# Notebook: a two-helix minibinder against a DUF1579 domain-containing protein

Target, a bacterial DUF1579 domain-containing protein (possibly one domain of it): MKYLILTALLAFADIGFCDSLPSEITPKQPTDSSLTNLLSPVGMYVVKLPSASGMGRVIILHIFKNGNALRSNIYIGRPHGDYAEEGKWQQNTDTLKLTLTGYTSRYGKEKLSKTLLFKITRNGLVTIKYDETPFGRKQINFTKVHESF

Starting binder, a 65-residue minibinder: MKEKLIEKHLEKMLDSLEAILEGFSGNGSFTAEQVKESLNGIRKVLKEILLSDIFDLEEEEEEEE

Backbone model:
Amino acid sequence: MKYLILTALLAFADIGFCDSLPSEITPKQPTDSSLTNLLSPVGMYVVKLPSASGMGRVIILHIFKNGNALRSNIYIGRPHGDYAEEGKWQQNTDTLKLTLTGYTSRYGKEKLSKTLLFKITRNGLVTIKYDETPFGRKQINFTKVHESF
Amino acid sequence: MKEKLIEKHLEKMLDSLEAILEGFSGNGSFTAEQVKESLNGIRKVLKEILLSDIFDLEEEEEEEE
């Protein structure tokens, strides 16, 4: 009983912020019973970040059609620090929820429990909830990798 | 010259990632096809990044010597 109350409070708080600032007040693409109006998050996304010790750090998100997701962390010039995380994704309108449950590095495997949230855009993914704020950045913009490139 | 340097760095980075990502295939969480698809996409992204970084490195080397 007490856990259900806590869950409901979190859901109410999230709902209010998603609709508070629609830059497009009228729905330009009416939501009929078709899901063709939604941008699919399936694909690969990249960001390059500075690293404290060197030549940079690349994070790659791969969102698969079957619901699987992969986040790869690559240290340029220092591969011993590389790791990857596996999980599942779900889409709710323009929001991507990524649930990471596994971690693998050169040292072995570990279990995780992380939930990340992104806004799905035509050009990529914008963090809503992320597990780090590198160099004080409040928002990380992942760029979608297009097939032609 | 540039292509050999890029391929050398790319091979090292991908060897590490391949071992890591194959660990997920062995668990049954991902298929071998998904691991291969991910590695192919990562290879393309890293190659472009290395082209940028190597271009900067070549400029520095020319000025130093």

The site lay mostly on target strands. One stretch ran through M44, V46, K48, V58, I60, H62 and F64, and another through N68, A69, L70, S72, I74 and Y75. Around these sat Y83, A84, E86, T104 and K109, with loop residues such as M55, R106 and F149 at the edges. It was a mixed surface: greasy patches broken up by polar and charged groups.

The starting binder laid two helices across it. On helix 1, L17 touched the target's I74, I20 sat among D82, Y83, A84, T104 and S105, and F24 reached L70, A84, E86 and T104. In the connecting loop, F30 rested against F64, N68, A69, L70 and E86. On helix 2, Q34 hydrogen-bonded to N66 and N68, S38 did the same with H62, I42 and V45 covered I60, and D53 formed a salt bridge with K48.

All the structures and binding effects below came out of a structure prediction model; none was measured in a laboratory. Each trial was compared with the current lead, meaning the best design up to that point.

## Trial 1: F24I

Binding verdict, F24I in the binder: improved, by prediction. I24 became part of the current lead.

F24, near the end of helix 1, had touched L70, A84, E85, E86, Y103 and T104 on the target. I24 kept only E86 and T104. Fewer contacts came with a better prediction, so the contact list does not explain the gain. Perhaps a smaller greasy side chain simply suited this partly polar spot better than a large aromatic ring.

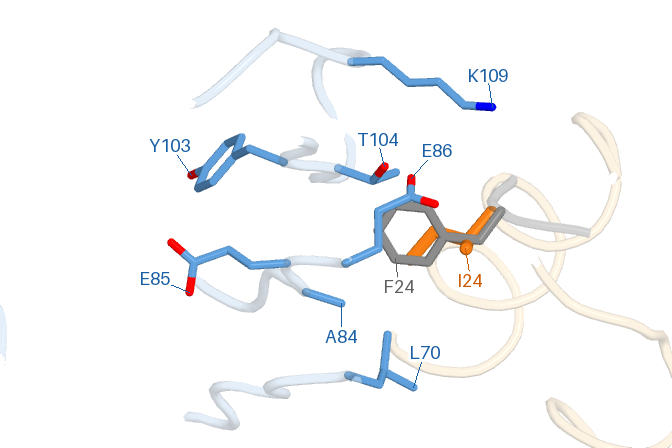
Close-up of F24I, with the old side chain in gray, the new one in orange and target residues, including L70, E86 and T104, in blue. Throughout, dashed lines are the polar contacts of just the one model drawn; the text goes by what most predictions agree on, which may be fewer bonds.

## Trial 2: I42Q and V45I

Change: I42Q with V45I, both on helix 2. Predicted effect on the binder's hold on the target: tighter. Both swaps were carried forward.

I42 had rested on the target's I60. Q42 kept that contact, added M44 and formed a hydrogen bond to S72. I45 held on to V46, I60 and V145 and also reached M44. Nearby, L46 gained a contact with I60, while S29 lost a hydrogen bond to E86. A likely reason is that glutamine offered S72 a polar partner, which isoleucine could not. The swaps were made together, so their shares cannot be separated.

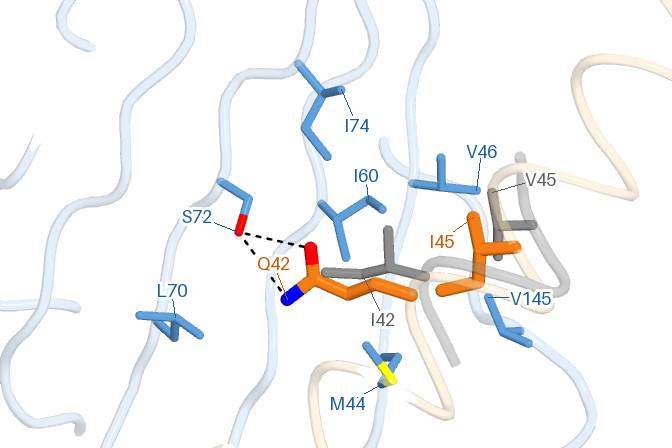
Close-up of I42Q and V45I, with target residues including M44, I60, S72 and V145.

## Trial 3: N27R and E63A

Variant N27R plus E63A on the binder; predicted affinity about matched to the current lead, which stayed as it was.

N27, at the end of helix 1, had touched the target's K109. R27 still did, and it formed a salt bridge with E86, but it also brought a second positive charge close to K109. Attraction to one residue and repulsion from the other may have roughly cancelled. Position 63, in the acidic tail, had no steady target contact before or after.

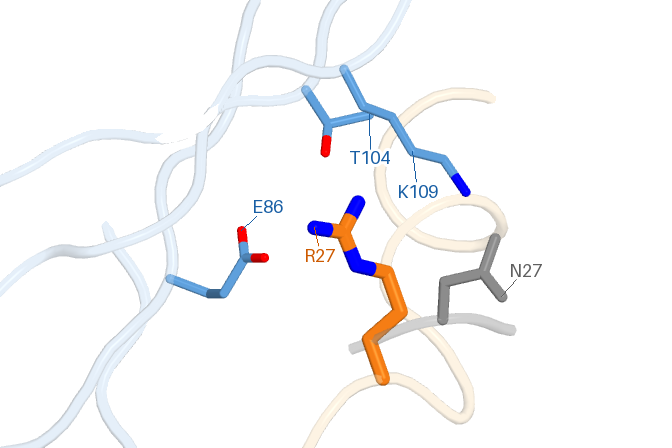
Close-up of N27R, with the old binder laid onto the new pose and target residues E86, T104 and K109 drawn.

## Trial 4: K12M, Q34N and E37R

Entry note: the variant carrying K12M, Q34N and E37R was predicted to bind the target far less tightly than the current lead. None of the three was kept.

In the lead, K12 sat loosely near the target's P79, Q34 touched F64 and hydrogen-bonded to N66 and N68, and E37 lay against H62. The model could not place the variant reliably, so there were no new contacts to compare. Asparagine is shorter than glutamine and may not have reached the same partners, but E37R also reversed a charge beside H62. The trial does not show which swap did the damage.

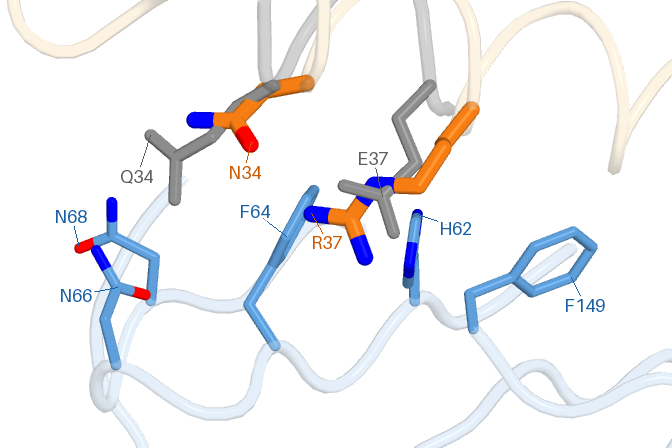
Close-up of Q34N and E37R, with the variant laid onto the earlier design's pose and target residues including H62, F64, N66 and N68.

## Trial 5: L17Q, G23K and E60L

L17Q, G23K and E60L together appeared, in the model, to improve binding to the target. All three joined the current lead.

Q17 stayed against I74 and added a hydrogen bond to the target's S72. K23 kept the backbone hydrogen bond to K109 that G23 had made, while its new side chain touched T104 and hydrogen-bonded to the backbone of R106. At position 60, leucine rested on M55 as glutamate had. Some contacts were lost on helix 2: Q42 and I45 let go of M44, and L46 let go of I60. The new polar contacts on helix 1 may have outweighed those losses, though no single swap can be credited.

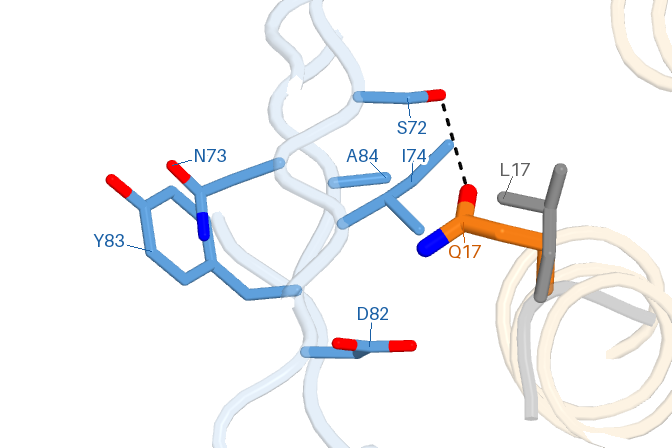
Close-up of L17Q, with target residues including S72, I74 and D82.

## Trial 6: Q17E, I20F and K44H

Binding verdict, Q17E, I20F and K44H in the binder: about steady, by prediction. The current lead kept Q17, I20 and K44.

E17 preserved both the hydrogen bond to S72 and the contact with I74. F20 covered everything I20 had covered on the target, from D82 to S105, and added R106. H44 touched F149, where K44 had only come near S148. Against that, S16 lost its hydrogen bond to D82. The level result fits the fact that the main contacts survived, with one greasy side chain replacing another at position 20.

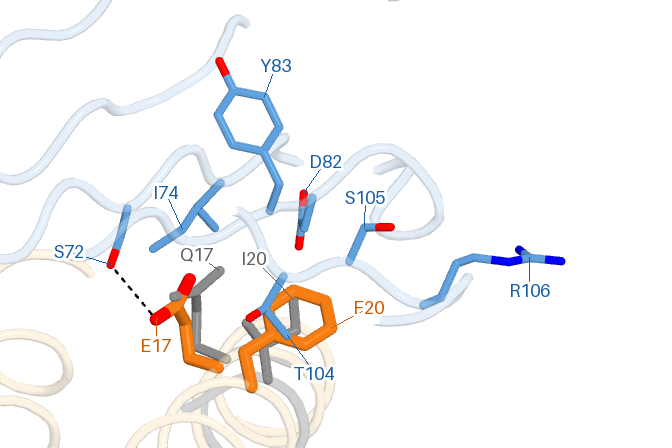
Close-up of Q17E and I20F, with target residues including S72, I74, Y83, T104 and R106.

## Trial 7: I24R and S38L

Change: I24R with S38L. Predicted effect on the binder's hold on the target: much looser. Neither swap was kept.

On paper, R24 looked well connected: a salt bridge with E86, hydrogen bonds to T104 and to the backbone of Y103, and contact with G102. L38 touched H62, F64 and L70 but gave up the hydrogen bond S38 had made to H62. Elsewhere, Q17 exchanged its S72 hydrogen bond for one to D82, and S29 lost its backbone hydrogen bond to N68. Leucine cannot replace serine's hydrogen bond, which may be part of the cost. The pair does not reveal how much each swap contributed.

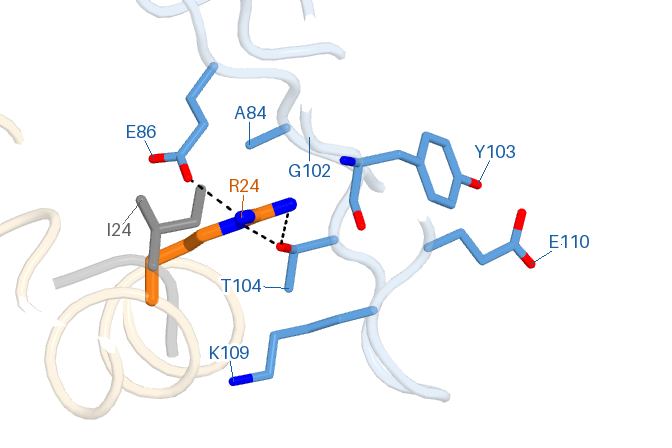
Close-up of I24R, with target residues including E86, G102, Y103 and T104.

## Trial 8: E37D, G41S and L57V

Variant E37D, G41S and L57V on the binder; predicted affinity sharply decreased relative to the current lead, which was left unchanged.

E37 had rested against the target's H62, and D37 only grazed it. S41 made firmer contact with M44 than G41 had. V57 lost the contact with M55 that L57 had provided. Two of the three positions therefore lost ground, plausibly because each new side chain was shorter than the old one. That seems a modest reason for so large a drop, and the blame remains shared.

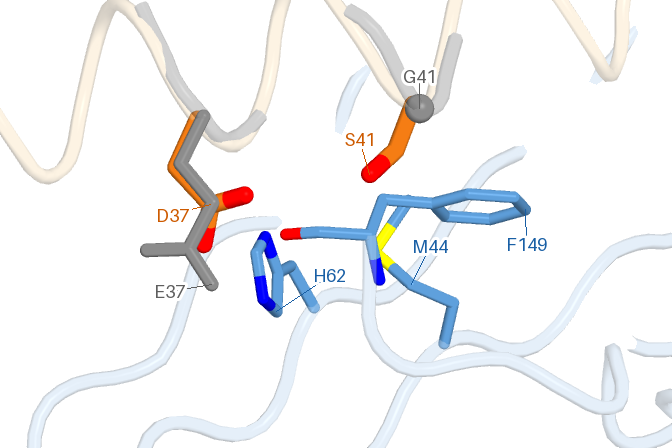
Close-up of E37D and G41S, with the old binder laid onto the new pose and target residues M44, H62 and F149 drawn.

## Trial 9: K12Y and L46S

Entry note: the variant with K12Y and L46S was predicted to bind the target less tightly than the current lead. Both swaps were dropped.

L46, on the inner face of helix 2, had sat against the target's V58 and I74. S46 lost V58 and kept only a faint touch on I74. Y12 stayed as loosely placed near P79 as K12 had been, and M13 lost its contact with I76. The small, polar serine probably could not replace leucine's greasy contact, although K12Y was tested alongside it.

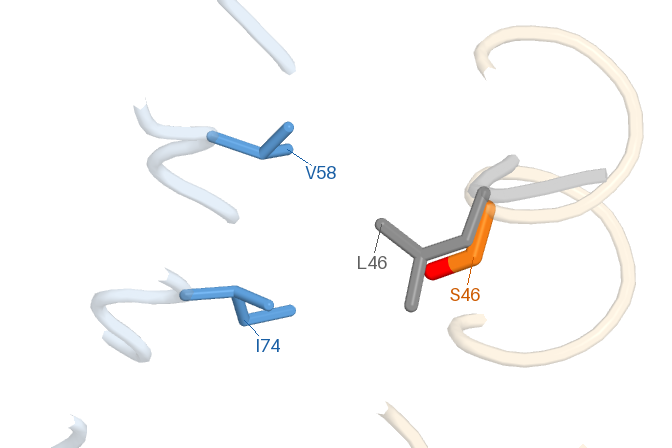
Close-up of L46S, with target residues V58 and I74.

## Trial 10: S29N, Q42W and L57W

S29N, Q42W and L57W together appeared, by prediction, to impair binding to the target. The current lead kept S29, Q42 and L57.

W42 gained contacts, touching M44, I60, H62 and S72 while still hydrogen-bonding to S72. N29, however, lost the backbone hydrogen bond S29 had made to N68, and W57 no longer met M55. Those two losses may account for the decline, but extra contact at position 42 clearly did not rescue the trio.

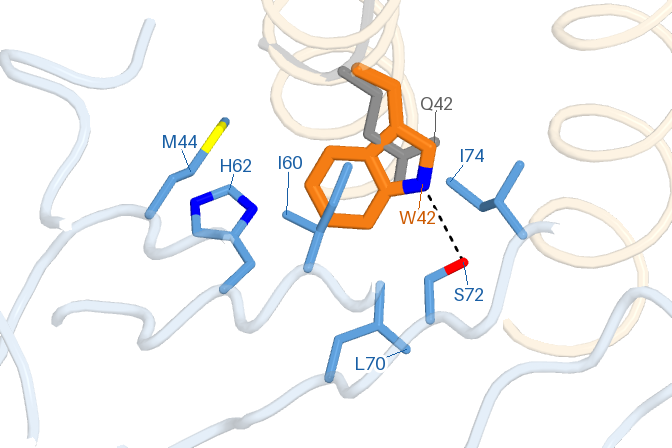
Close-up of Q42W, with target residues including M44, I60, H62 and S72.

## Trial 11: N27R

Binding verdict, N27R alone in the binder: about steady, by prediction. N27 stayed in the current lead.

This time the swap was tested by itself, on the newer lead. R27 made fuller contact with the target's K109 than N27 had, but as one positive charge beside another, and no salt bridge to E86 formed. I45 regained M44. Closer contact between like charges would not be expected to help much, which fits the level result.

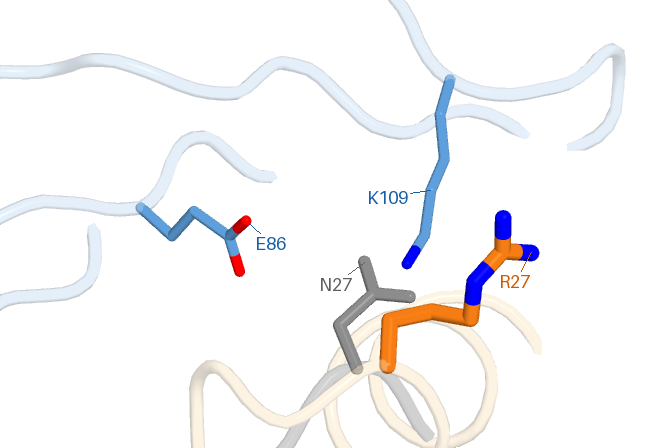
Close-up of N27R, with target residues E86 and K109.

## Trial 12: I20N, N27W and I45M

Change: I20N, N27W and I45M. Predicted effect on the binder's hold on the target: much looser. None was carried forward.

I20 had been surrounded by D82, Y83, A84, T104 and S105. N20 kept contact with S105 and made a backbone hydrogen bond to T104, but the rest was gone. W27 spread over E86, G102, K109 and E110, and M45 held all of I45's contacts while adding M44. The clearest loss was at position 20, where a polar side chain replaced a greasy one, though the other two swaps cannot be cleared.

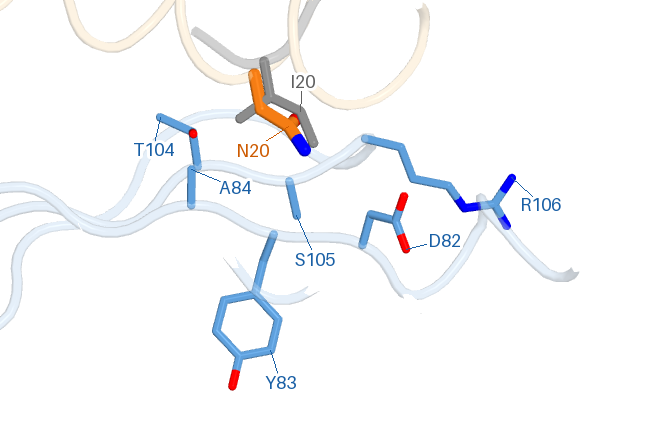
Close-up of I20N, with target residues including D82, Y83, A84, T104 and S105.

## Trial 13: K23W

Variant K23W on the binder; predicted affinity about matched to the current lead, which kept K23.

K23 had touched the target's T104 and hydrogen-bonded to the backbone of R106. W23 lost that hydrogen bond but still touched T104 and added G108 and K109. The backbone hydrogen bond to K109 remained. The broad aromatic side chain may have made up in contact area what it lost in hydrogen bonding.

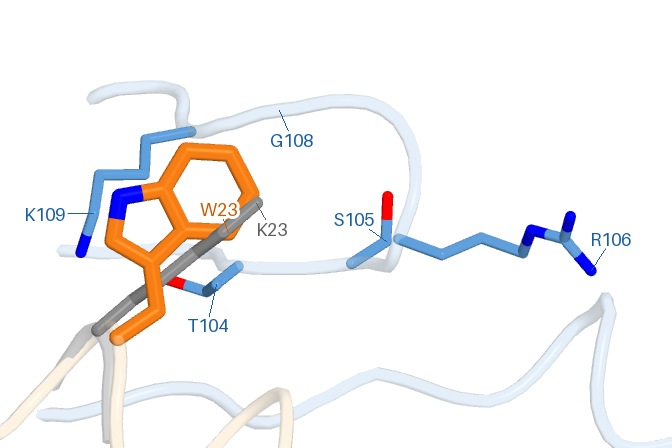
Close-up of K23W, with target residues including T104, R106, G108 and K109.

## Trial 14: I24L

Entry note: the I24L variant was predicted to bind the target about as tightly as the current lead. I24 was retained.

L24 still touched E86 but lost T104, while I45 regained M44. Leucine and isoleucine are alike in size and greasiness, which probably explains why so little changed.

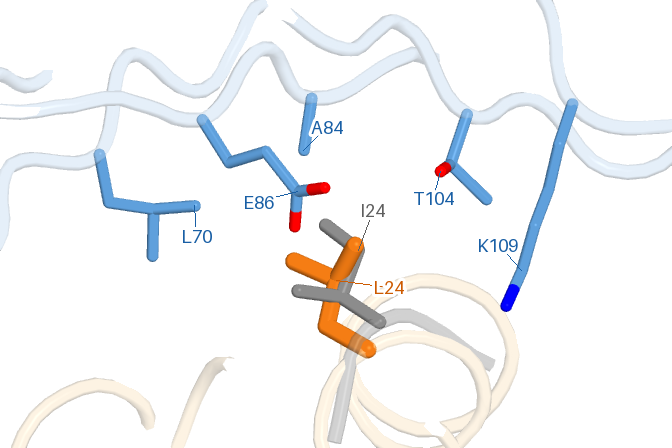
Close-up of I24L, with target residues including L70, E86 and T104.

## Trial 15: K12F, K23V and S38L

K12F, K23V and S38L together appeared, in the model, to impair binding to the target severely. All three were dropped.

No reliable placement emerged, so only the old contacts could be examined. K23 had hydrogen-bonded to the backbone of R106 and S38 to the target's H62. Neither valine nor leucine has a side chain able to form such bonds, which may have contributed. The trial does not separate the three swaps.

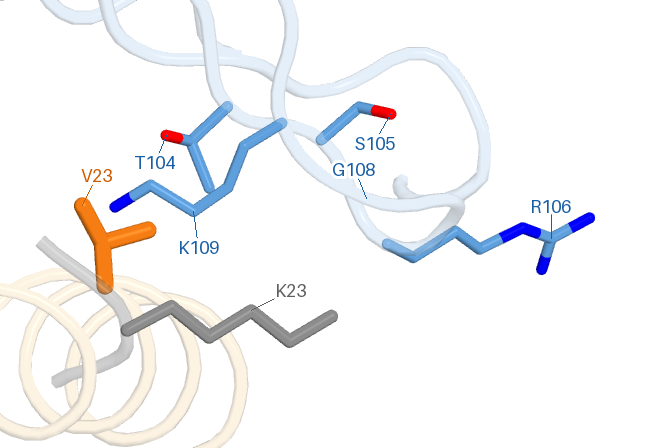
Close-up of K23V, with the variant laid onto the earlier design's pose and target residues including T104, R106 and K109.

## Trial 16: Q17A, K23R and F30E

Binding verdict, Q17A, K23R and F30E in the binder: much worsened, by prediction. The current lead kept Q17, K23 and F30.

Again the model gave no dependable pose. F30 had been nestled among the target's F64, N68, A69, L70 and E86. Glutamate would bring a negative charge to a largely greasy pocket that also contains the negatively charged E86, a plausible source of trouble. Q17A also removed the side chain that had hydrogen-bonded to S72, so the fault cannot be assigned to one position.

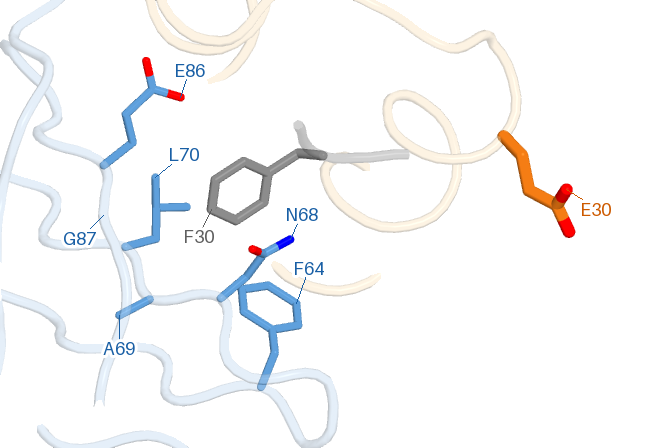
Close-up of F30E, with the variant laid onto the earlier design's pose and target residues including F64, L70 and E86.

## Trial 17: M1S

Change: M1S. Predicted effect on the binder's hold on the target: tighter. S1 entered the lead.

Position 1, at the loose start of the chain, had no steady target contact with either residue. The only recorded difference was that I45 on helix 2 touched M44 again. That contact had also returned in trials that came out level, so it does not explain the gain, and the cause remains open.

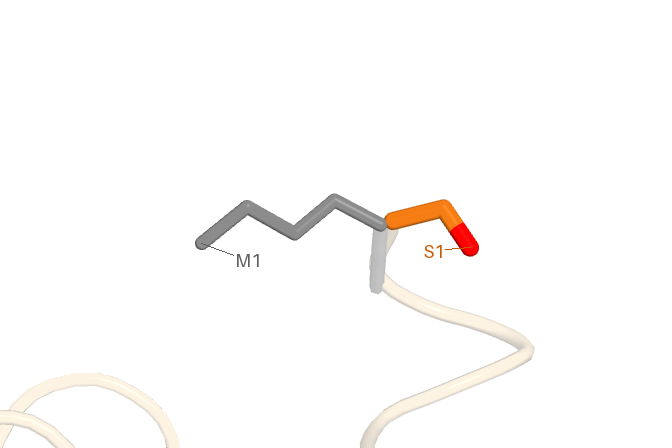
Close-up of M1S, where no target residue is close enough to be drawn.

## Final design

The overall best was the lead after M1S. It carried M1S, L17Q, G23K, F24I, I42Q, V45I and E60L, and its predicted binding was far better than the starting design's.

Final binder: SKEKLIEKHLEKMLDSQEAILEKISGNGSFTAEQVKESLNGQRKILKEILLSDIFDLEELEEEEE

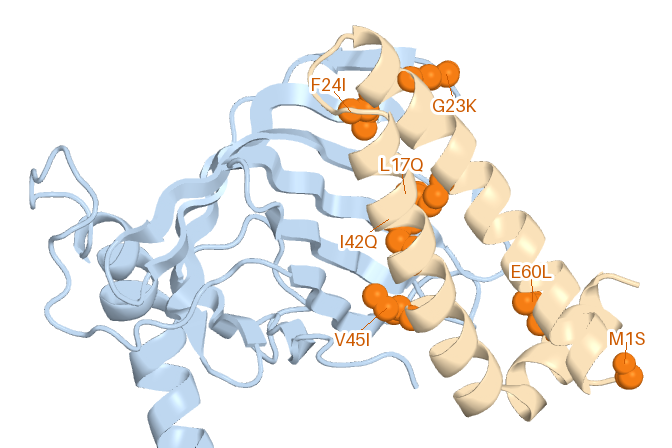
The whole final complex, with the target in pale blue, the binder in pale orange and the side chains that differ from the start shown as orange spheres.

## What this target wants from a binder

The predictions favor a binder that sets greasy side chains against the target's greasy patches and polar ones where its surface turns polar.

On helix 1, position 20 should be greasy to sit among D82, Y83, A84, T104 and S105. Phenylalanine held level there in company, while asparagine belonged to a trio that fell far. Position 24 favors a mid-sized greasy residue: isoleucine beat phenylalanine on its own, and leucine matched isoleucine. Arginine there came with a large loss, but alongside S38L. Position 17 suits a side chain that can hydrogen-bond to S72, as glutamine and glutamate both did. At position 23, lysine and tryptophan were predicted to be equivalent. Arginine at position 27 brought no gain in either test.

In the loop, the model's contacts favor keeping F30 against F64, A69 and L70, and S29 for its backbone hydrogen bond to N68. On helix 2, Q34 serves N66 and N68, S38 and E37 meet H62, Q42 pairs with S72, and I45 and L46 cover the greasy strand residues. D53 keeps its salt bridge with K48.

The main things to avoid are a charge at position 30, a greasy residue at 38, a small polar one at 46, and changes to 34 or 37 that shorten the side chain or reverse its charge. Each of these warnings comes from swaps made in groups, so they are cautions, not proven rules. Leucine at 38 has the most behind it, having appeared in two separate groups that fell far. Two broader lessons stand out: more contacts did not reliably mean a better prediction, and M1S showed that a gain can appear with no contact to explain it.